Shaping a nanobody against a eucalyptus S-protein homolog

The target is an S-protein homolog from Eucalyptus grandis, or possibly one domain of it: MVDEPVVSVVSALPKGSQAMQIRCKRDGSTAAVIDQALSAGQGCSWAATEKALYRCEAVWARKFAAWEAFQPSRDAGQARVLWRVTEEGFFLRVNGTGWVRKAVWETE

The starting binder is a nanobody: EVQLVESGGGLVQAGGSLRLFCAASGFTLSRNRIAWLRQAPGKRREWVALILVLNLTAYADSVKDRFTISRDNAKNTVSLQMNSLKPEDTAIYFCARDRRRRLDLWGQGTQVTVSS

Residues are numbered sequentially along each chain, without an antibody numbering scheme. The site spans several strands of the target, where charged R23 and E57 lie near hydrophobic V59 and F64, and an acidic tail carrying E106 and E108. The nanobody's CDR2 loop lies against the strands, while its R33 in CDR1, W47 in the framework and R101 in CDR3 meet the tail.

Every structure and outcome here is a model's prediction, plausible but never checked by measurement. Each round makes one or more swaps in the parent, meaning the best design so far.

Round 1. The swap is L to W at position 56, in CDR2, where leucine rests against the target's Q21, R23, E57, A58 and V59. The variant is predicted to bind far more weakly. The model cannot place it reliably on the target, perhaps because tryptophan's double ring is too large for such a closely surrounded spot.

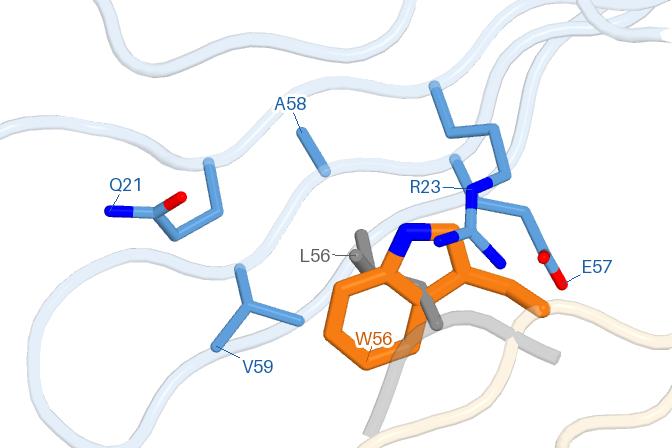
L to W at position 56 beside target Q21, R23, E57, A58 and V59, with the old side chain gray, the new one orange and the target's residues blue. The close-ups each come from a single predicted structure, whose polar contacts are dashed; only those that persist from model to model count as bonds in the text.

Round 2. Also in CDR2, L to I at position 52 alters a side chain that touches the target's E57 and F64. This design scores far below the parent, and its pose is uncertain. Isoleucine matches leucine in size and greasiness but branches closer to the backbone, so shape is the likely problem.

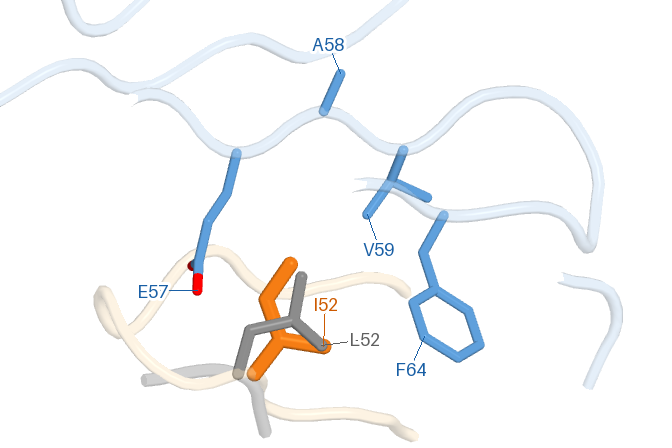
L to I at position 52, near target E57, V59 and F64.

Round 3. L to D at position 52 puts an acid in place of the leucine that meets target E57 and F64. Predicted binding is sharply reduced. No dependable pose emerges; aspartate would offer F64 little hydrophobic surface and could repel E57.

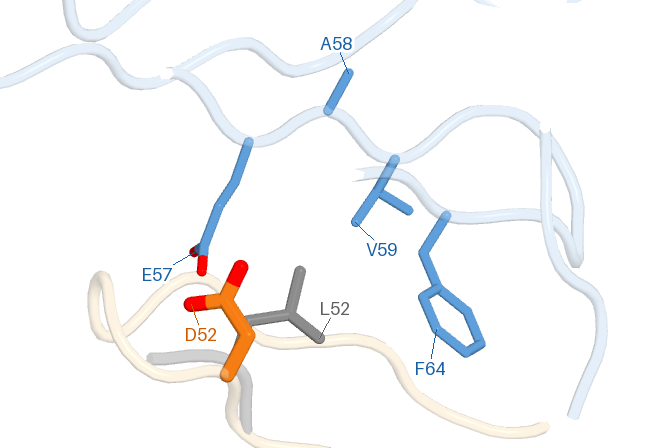
L to D at position 52, overlaid on the parent's pose near target E57 and F64.

Round 4. Next is L to H at position 52, again beside target E57 and F64. The modelled interface deteriorates badly, leaving no trustworthy arrangement to inspect. A flat, polar ring is probably a poor substitute for leucine's forked hydrocarbon tip.

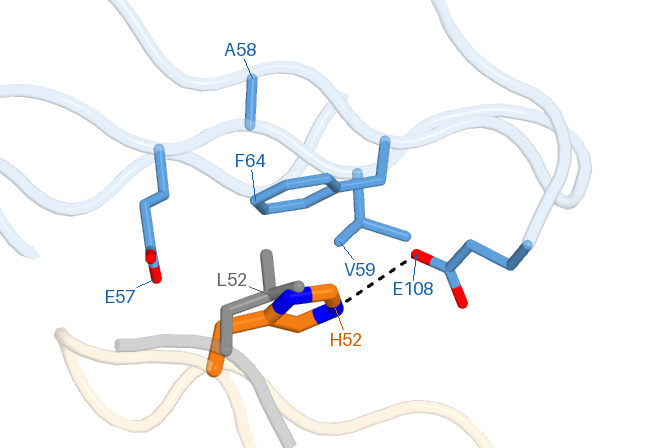
L to H at position 52, with target E57, F64 and E108.

Round 5. Over in CDR3, R to G at position 101 removes a side chain that leans on the target's E106. Predicted binding is essentially unchanged, and the parent stays. Glycine only grazes E106, which suggests the arginine's contact adds little overall.

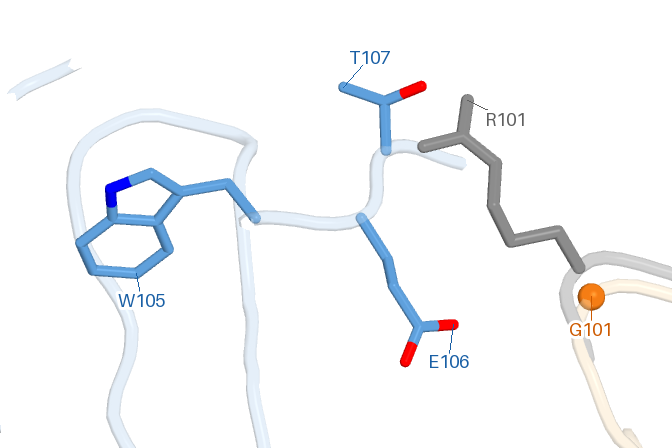
R to G at position 101, alongside target W105, E106 and T107.

Round 6. R to I at position 100 replaces the neighbouring CDR3 arginine, which makes no lasting contact with the target. The variant scores about level with the parent and is not kept. Isoleucine does not engage the target either, which probably explains why such a large chemical change matters so little.

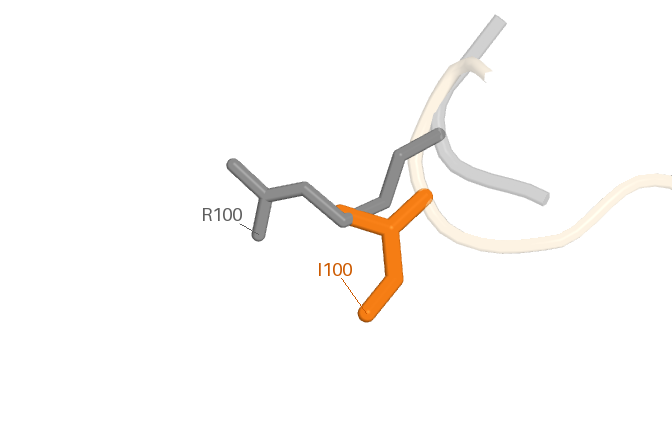
R to I at position 100, with no target residue near enough to draw.

Round 7. L to R at position 52 brings a positive charge to the leucine's spot by target E57 and F64. The result scores far below the parent. The model settles on no clear pose, so any attraction to E57 seems unable to offset fitting a long, charged side chain here.

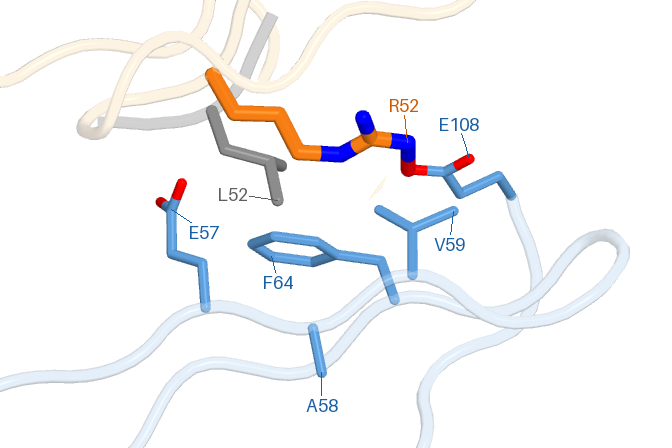
L to R at position 52, with target E57, F64 and E108.

Round 8. The swap is L to W at position 54, in CDR2. This leucine touches the target's R23, C56 and E57, and has backbone hydrogen bonds to R23 and E57. The variant is predicted to bind more weakly. Tryptophan keeps those bonds and reaches K25 but loses C56, so it may be too bulky to sit as closely against the strand.

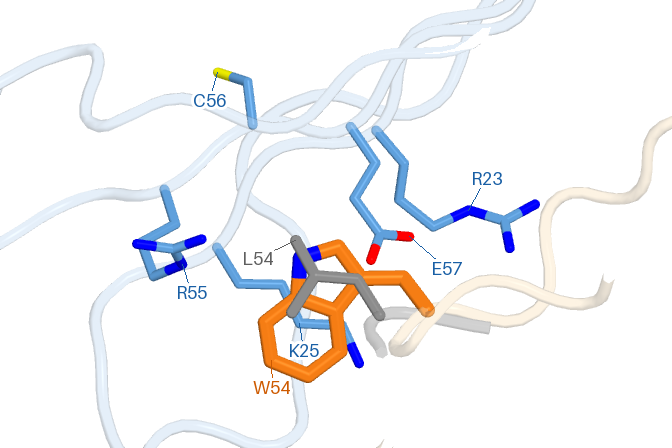
L to W at position 54, among target R23, K25, R55, C56 and E57.

Round 9. L to E at position 56 introduces an acid where leucine covers target Q21, R23 and E57 through V59. Predicted binding is greatly reduced, and the binder's placement becomes unclear. Glutamate could in principle pair with R23, but it would also approach E57 and give up hydrophobic packing on V59.

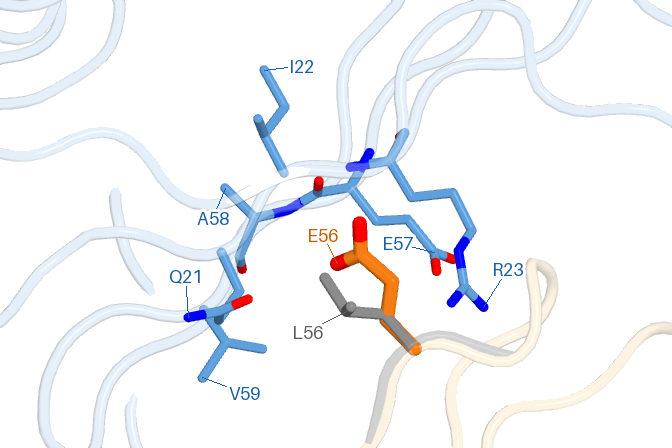
L to E at position 56, overlaid on the parent's pose near target Q21, R23, E57 and V59.

Round 10. L to N at position 54 trades the leucine against target R23, C56 and E57 for a polar amide of similar size. The modelled interface deteriorates severely, with no reliable pose. Asparagine could make the same backbone hydrogen bonds, so the side chain's hydrophobic surface probably matters too.

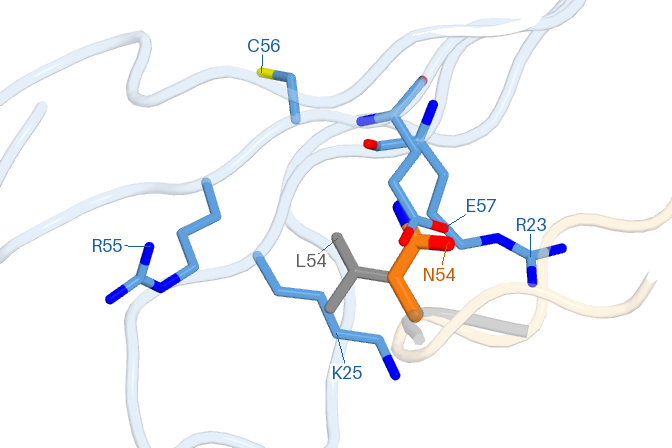
L to N at position 54, overlaid on the parent's pose near target R23, C56 and E57.

Round 11. L to F at position 54 puts a single aromatic ring where leucine meets target R23, C56 and E57. This design is predicted to bind more tightly and becomes the parent. Phenylalanine preserves the leucine's contacts and backbone bonds while adding K25 and R55, although the binder's N55 loses its backbone hydrogen bond to R23. The ring likely lies well against the long hydrocarbon stems of these charged residues, and unlike tryptophan it still touches C56.

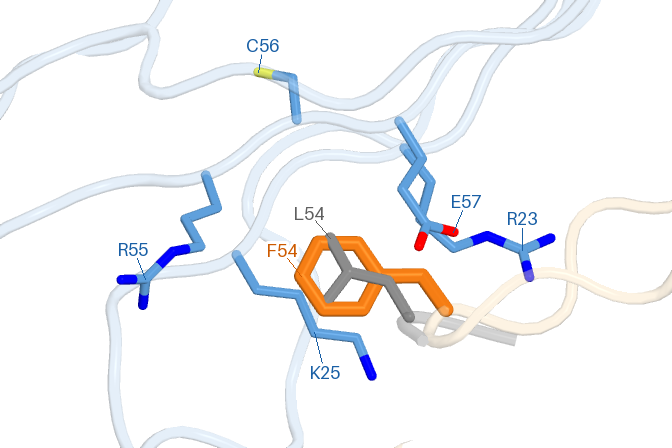
L to F at position 54, among target R23, K25, R55, C56 and E57.

Round 12. Two swaps arrive together: F to Y at position 54 and R to F at position 101. The old phenylalanine contacts target R23, K25, R55, C56 and E57, and the arginine rests on E106. The pair scores below the parent. F101 still touches E106, while Y54 keeps its backbone bonds but loses C56. That echoes tryptophan and makes the added hydroxyl a suspect, though the two swaps cannot be separated.

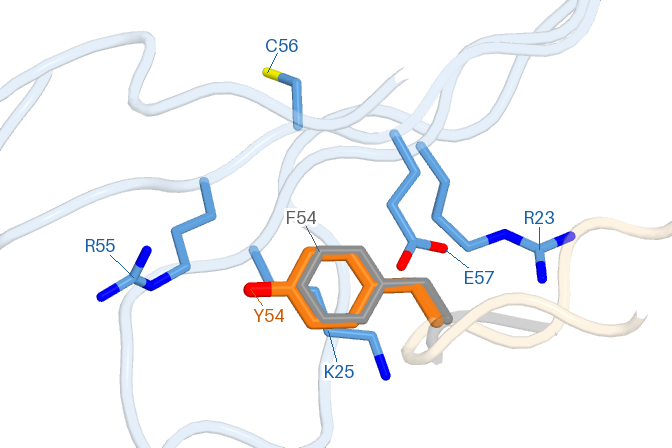
F to Y at position 54, among target R23, K25, R55, C56 and E57.

Round 13. L to V at position 52 shortens the side chain touching target E57 and F64. The variant is predicted to bind much more weakly. Valine still meets both residues, but the binder's nearby L50 loses its contact with F64. L50 and L52 may need to fit around that ring together.

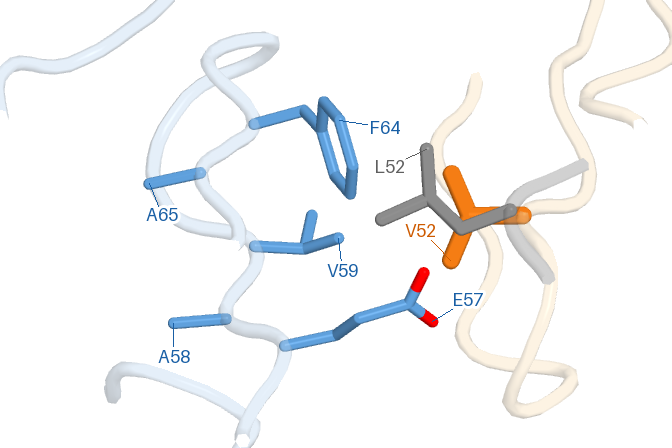
L to V at position 52, near target E57, V59 and F64.

Round 14. L to F at position 52 enlarges the same side chain, next to target E57 and F64. Predicted binding is steeply reduced. The ring keeps both contacts and adds V59, while the binder's W47 loses a contact that the parent makes with target R62. The extra bulk may nudge the nanobody out of position.

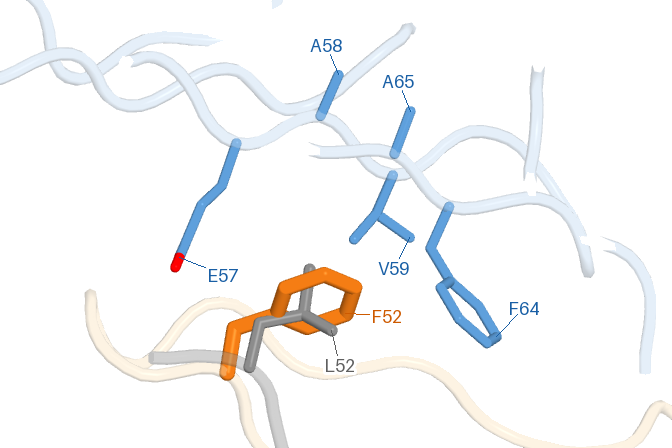
L to F at position 52, near target E57, V59 and F64.

Round 15. This round combines L to W at position 56 with T to V at position 57. In the current parent, L56 touches target Q21 through R23 and E57 through V59, while T57 just brushes V59. The design scores far below the parent and has no convincing pose. Tryptophan alone did the same in round 1, so it is the likely cause, and little can be said about the valine.

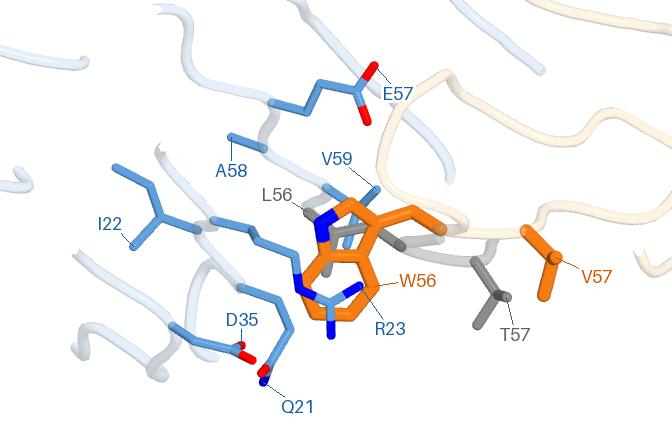
L to W at position 56 and T to V at position 57, near target Q21, R23, E57 and V59.

Round 16. L to Y at position 52 sets a hydroxyl-bearing ring where leucine contacts target E57 and F64. The modelled interface deteriorates markedly. Tyrosine touches V59 and F64 but not E57, and the binder's W47, L50 and L56 lose the target's E108, F64 and I22 respectively. Binder R101 picks up T107 and E108. Such scattered changes suggest that the whole nanobody shifts to make room.

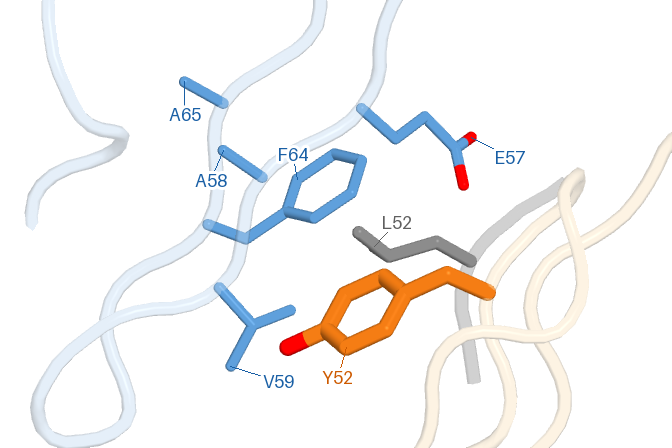
L to Y at position 52, near target E57, V59 and F64.

Round 17. L to K at position 103 changes a CDR3 residue with no persistent target contact. Predicted binding is improved, and this design takes over as the parent. The lysine forms a salt bridge with the target's E108. It probably helps by answering the tail's negative charge from a position that had no target contact to lose.

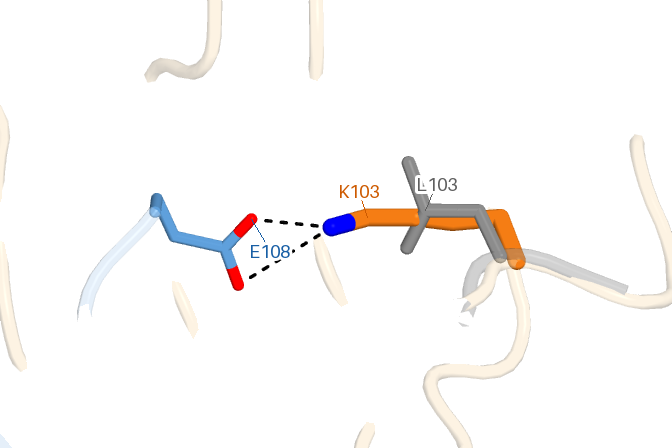
L to K at position 103, with target E108.

Round 18. R to G at position 101 returns, now in a parent whose arginine only skims target E106. The variant scores about the same, so arginine stays. Glycine makes a backbone hydrogen bond to E106 without any clear predicted gain, again suggesting that this side chain is dispensable.

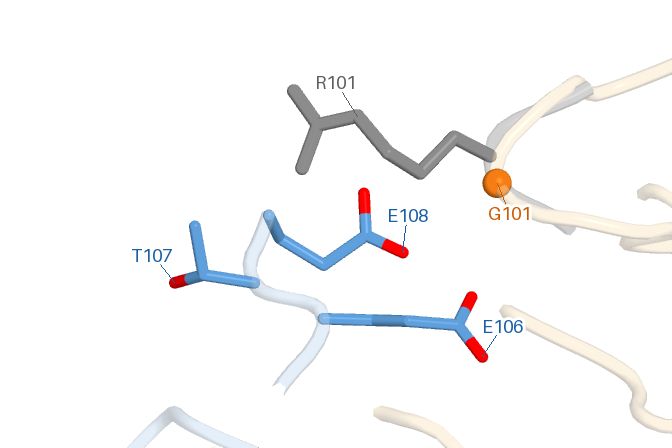
R to G at position 101, alongside target E106, T107 and E108.

Round 19. The swaps are A to V at position 58, in CDR2, and R to N at position 100, in CDR3. The alanine has only glancing contact with target V59 and A61, and the arginine has no steady partner. The modelled interface improves, and both swaps are kept. V58 nestles against target V59, R62 and F64, while N100 stays clear of the target and the binder's L56 loses I22. Valine filling spare room is a plausible explanation, but neither swap is tested alone.

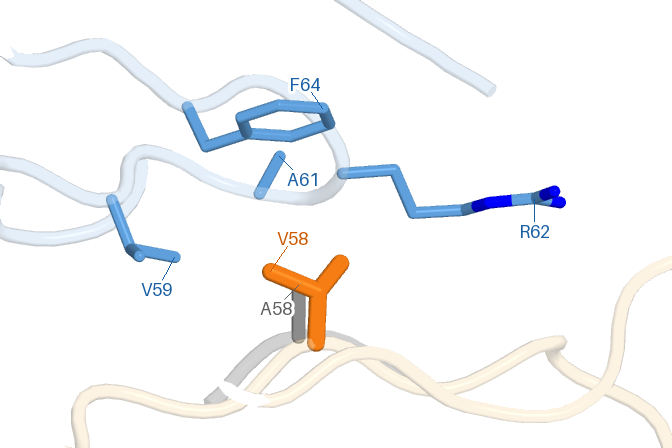
A to V at position 58, near target V59, A61, R62 and F64.

The best design overall is the one from round 19: EVQLVESGGGLVQAGGSLRLFCAASGFTLSRNRIAWLRQAPGKRREWVALILVFNLTVYADSVKDRFTISRDNAKNTVSLQMNSLKPEDTAIYFCARDRNRRKDLWGQGTQVTVSS

It differs from the start by F54, V58, N100 and K103. It is predicted to bind far more tightly than the starting nanobody, and the model is confident of its interface.

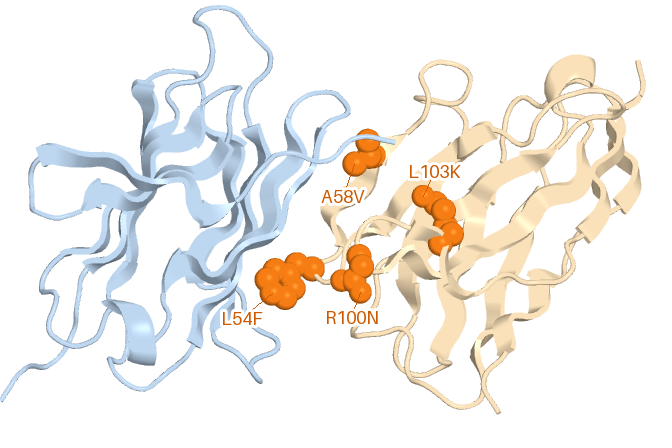
The final complex, with the target pale blue, the binder pale orange and the side chains that differ from the start as orange spheres.

For this target, the predictions favor a closely fitted, hydrophobic CDR2, with backbone hydrogen bonds from binder positions 53 and 54 to the target's strands. Position 52 wants leucine against target E57 and F64, as every replacement tried scores far lower. Position 56 prefers leucine to bulky tryptophan or acidic glutamate. Position 54 does best with phenylalanine, which spreads to target K25 and R55 while keeping C56. Valine suits position 58, with the caveat that it arrives alongside N100.

Around that core, the predictions favor complementary charges. The binder's K103 pairs with target E108, R33 and R101 with E106, and framework D61 with R62, though only K103 is shown to improve predicted binding. Binder positions 100 and 101 appear tolerant, and the effect of its D98, which sits near the like-charged E106 and E108, is untested. The changes to avoid are polar or charged side chains at 52, 54 and 56, oversized rings at those positions, and even seemingly mild departures from leucine at 52.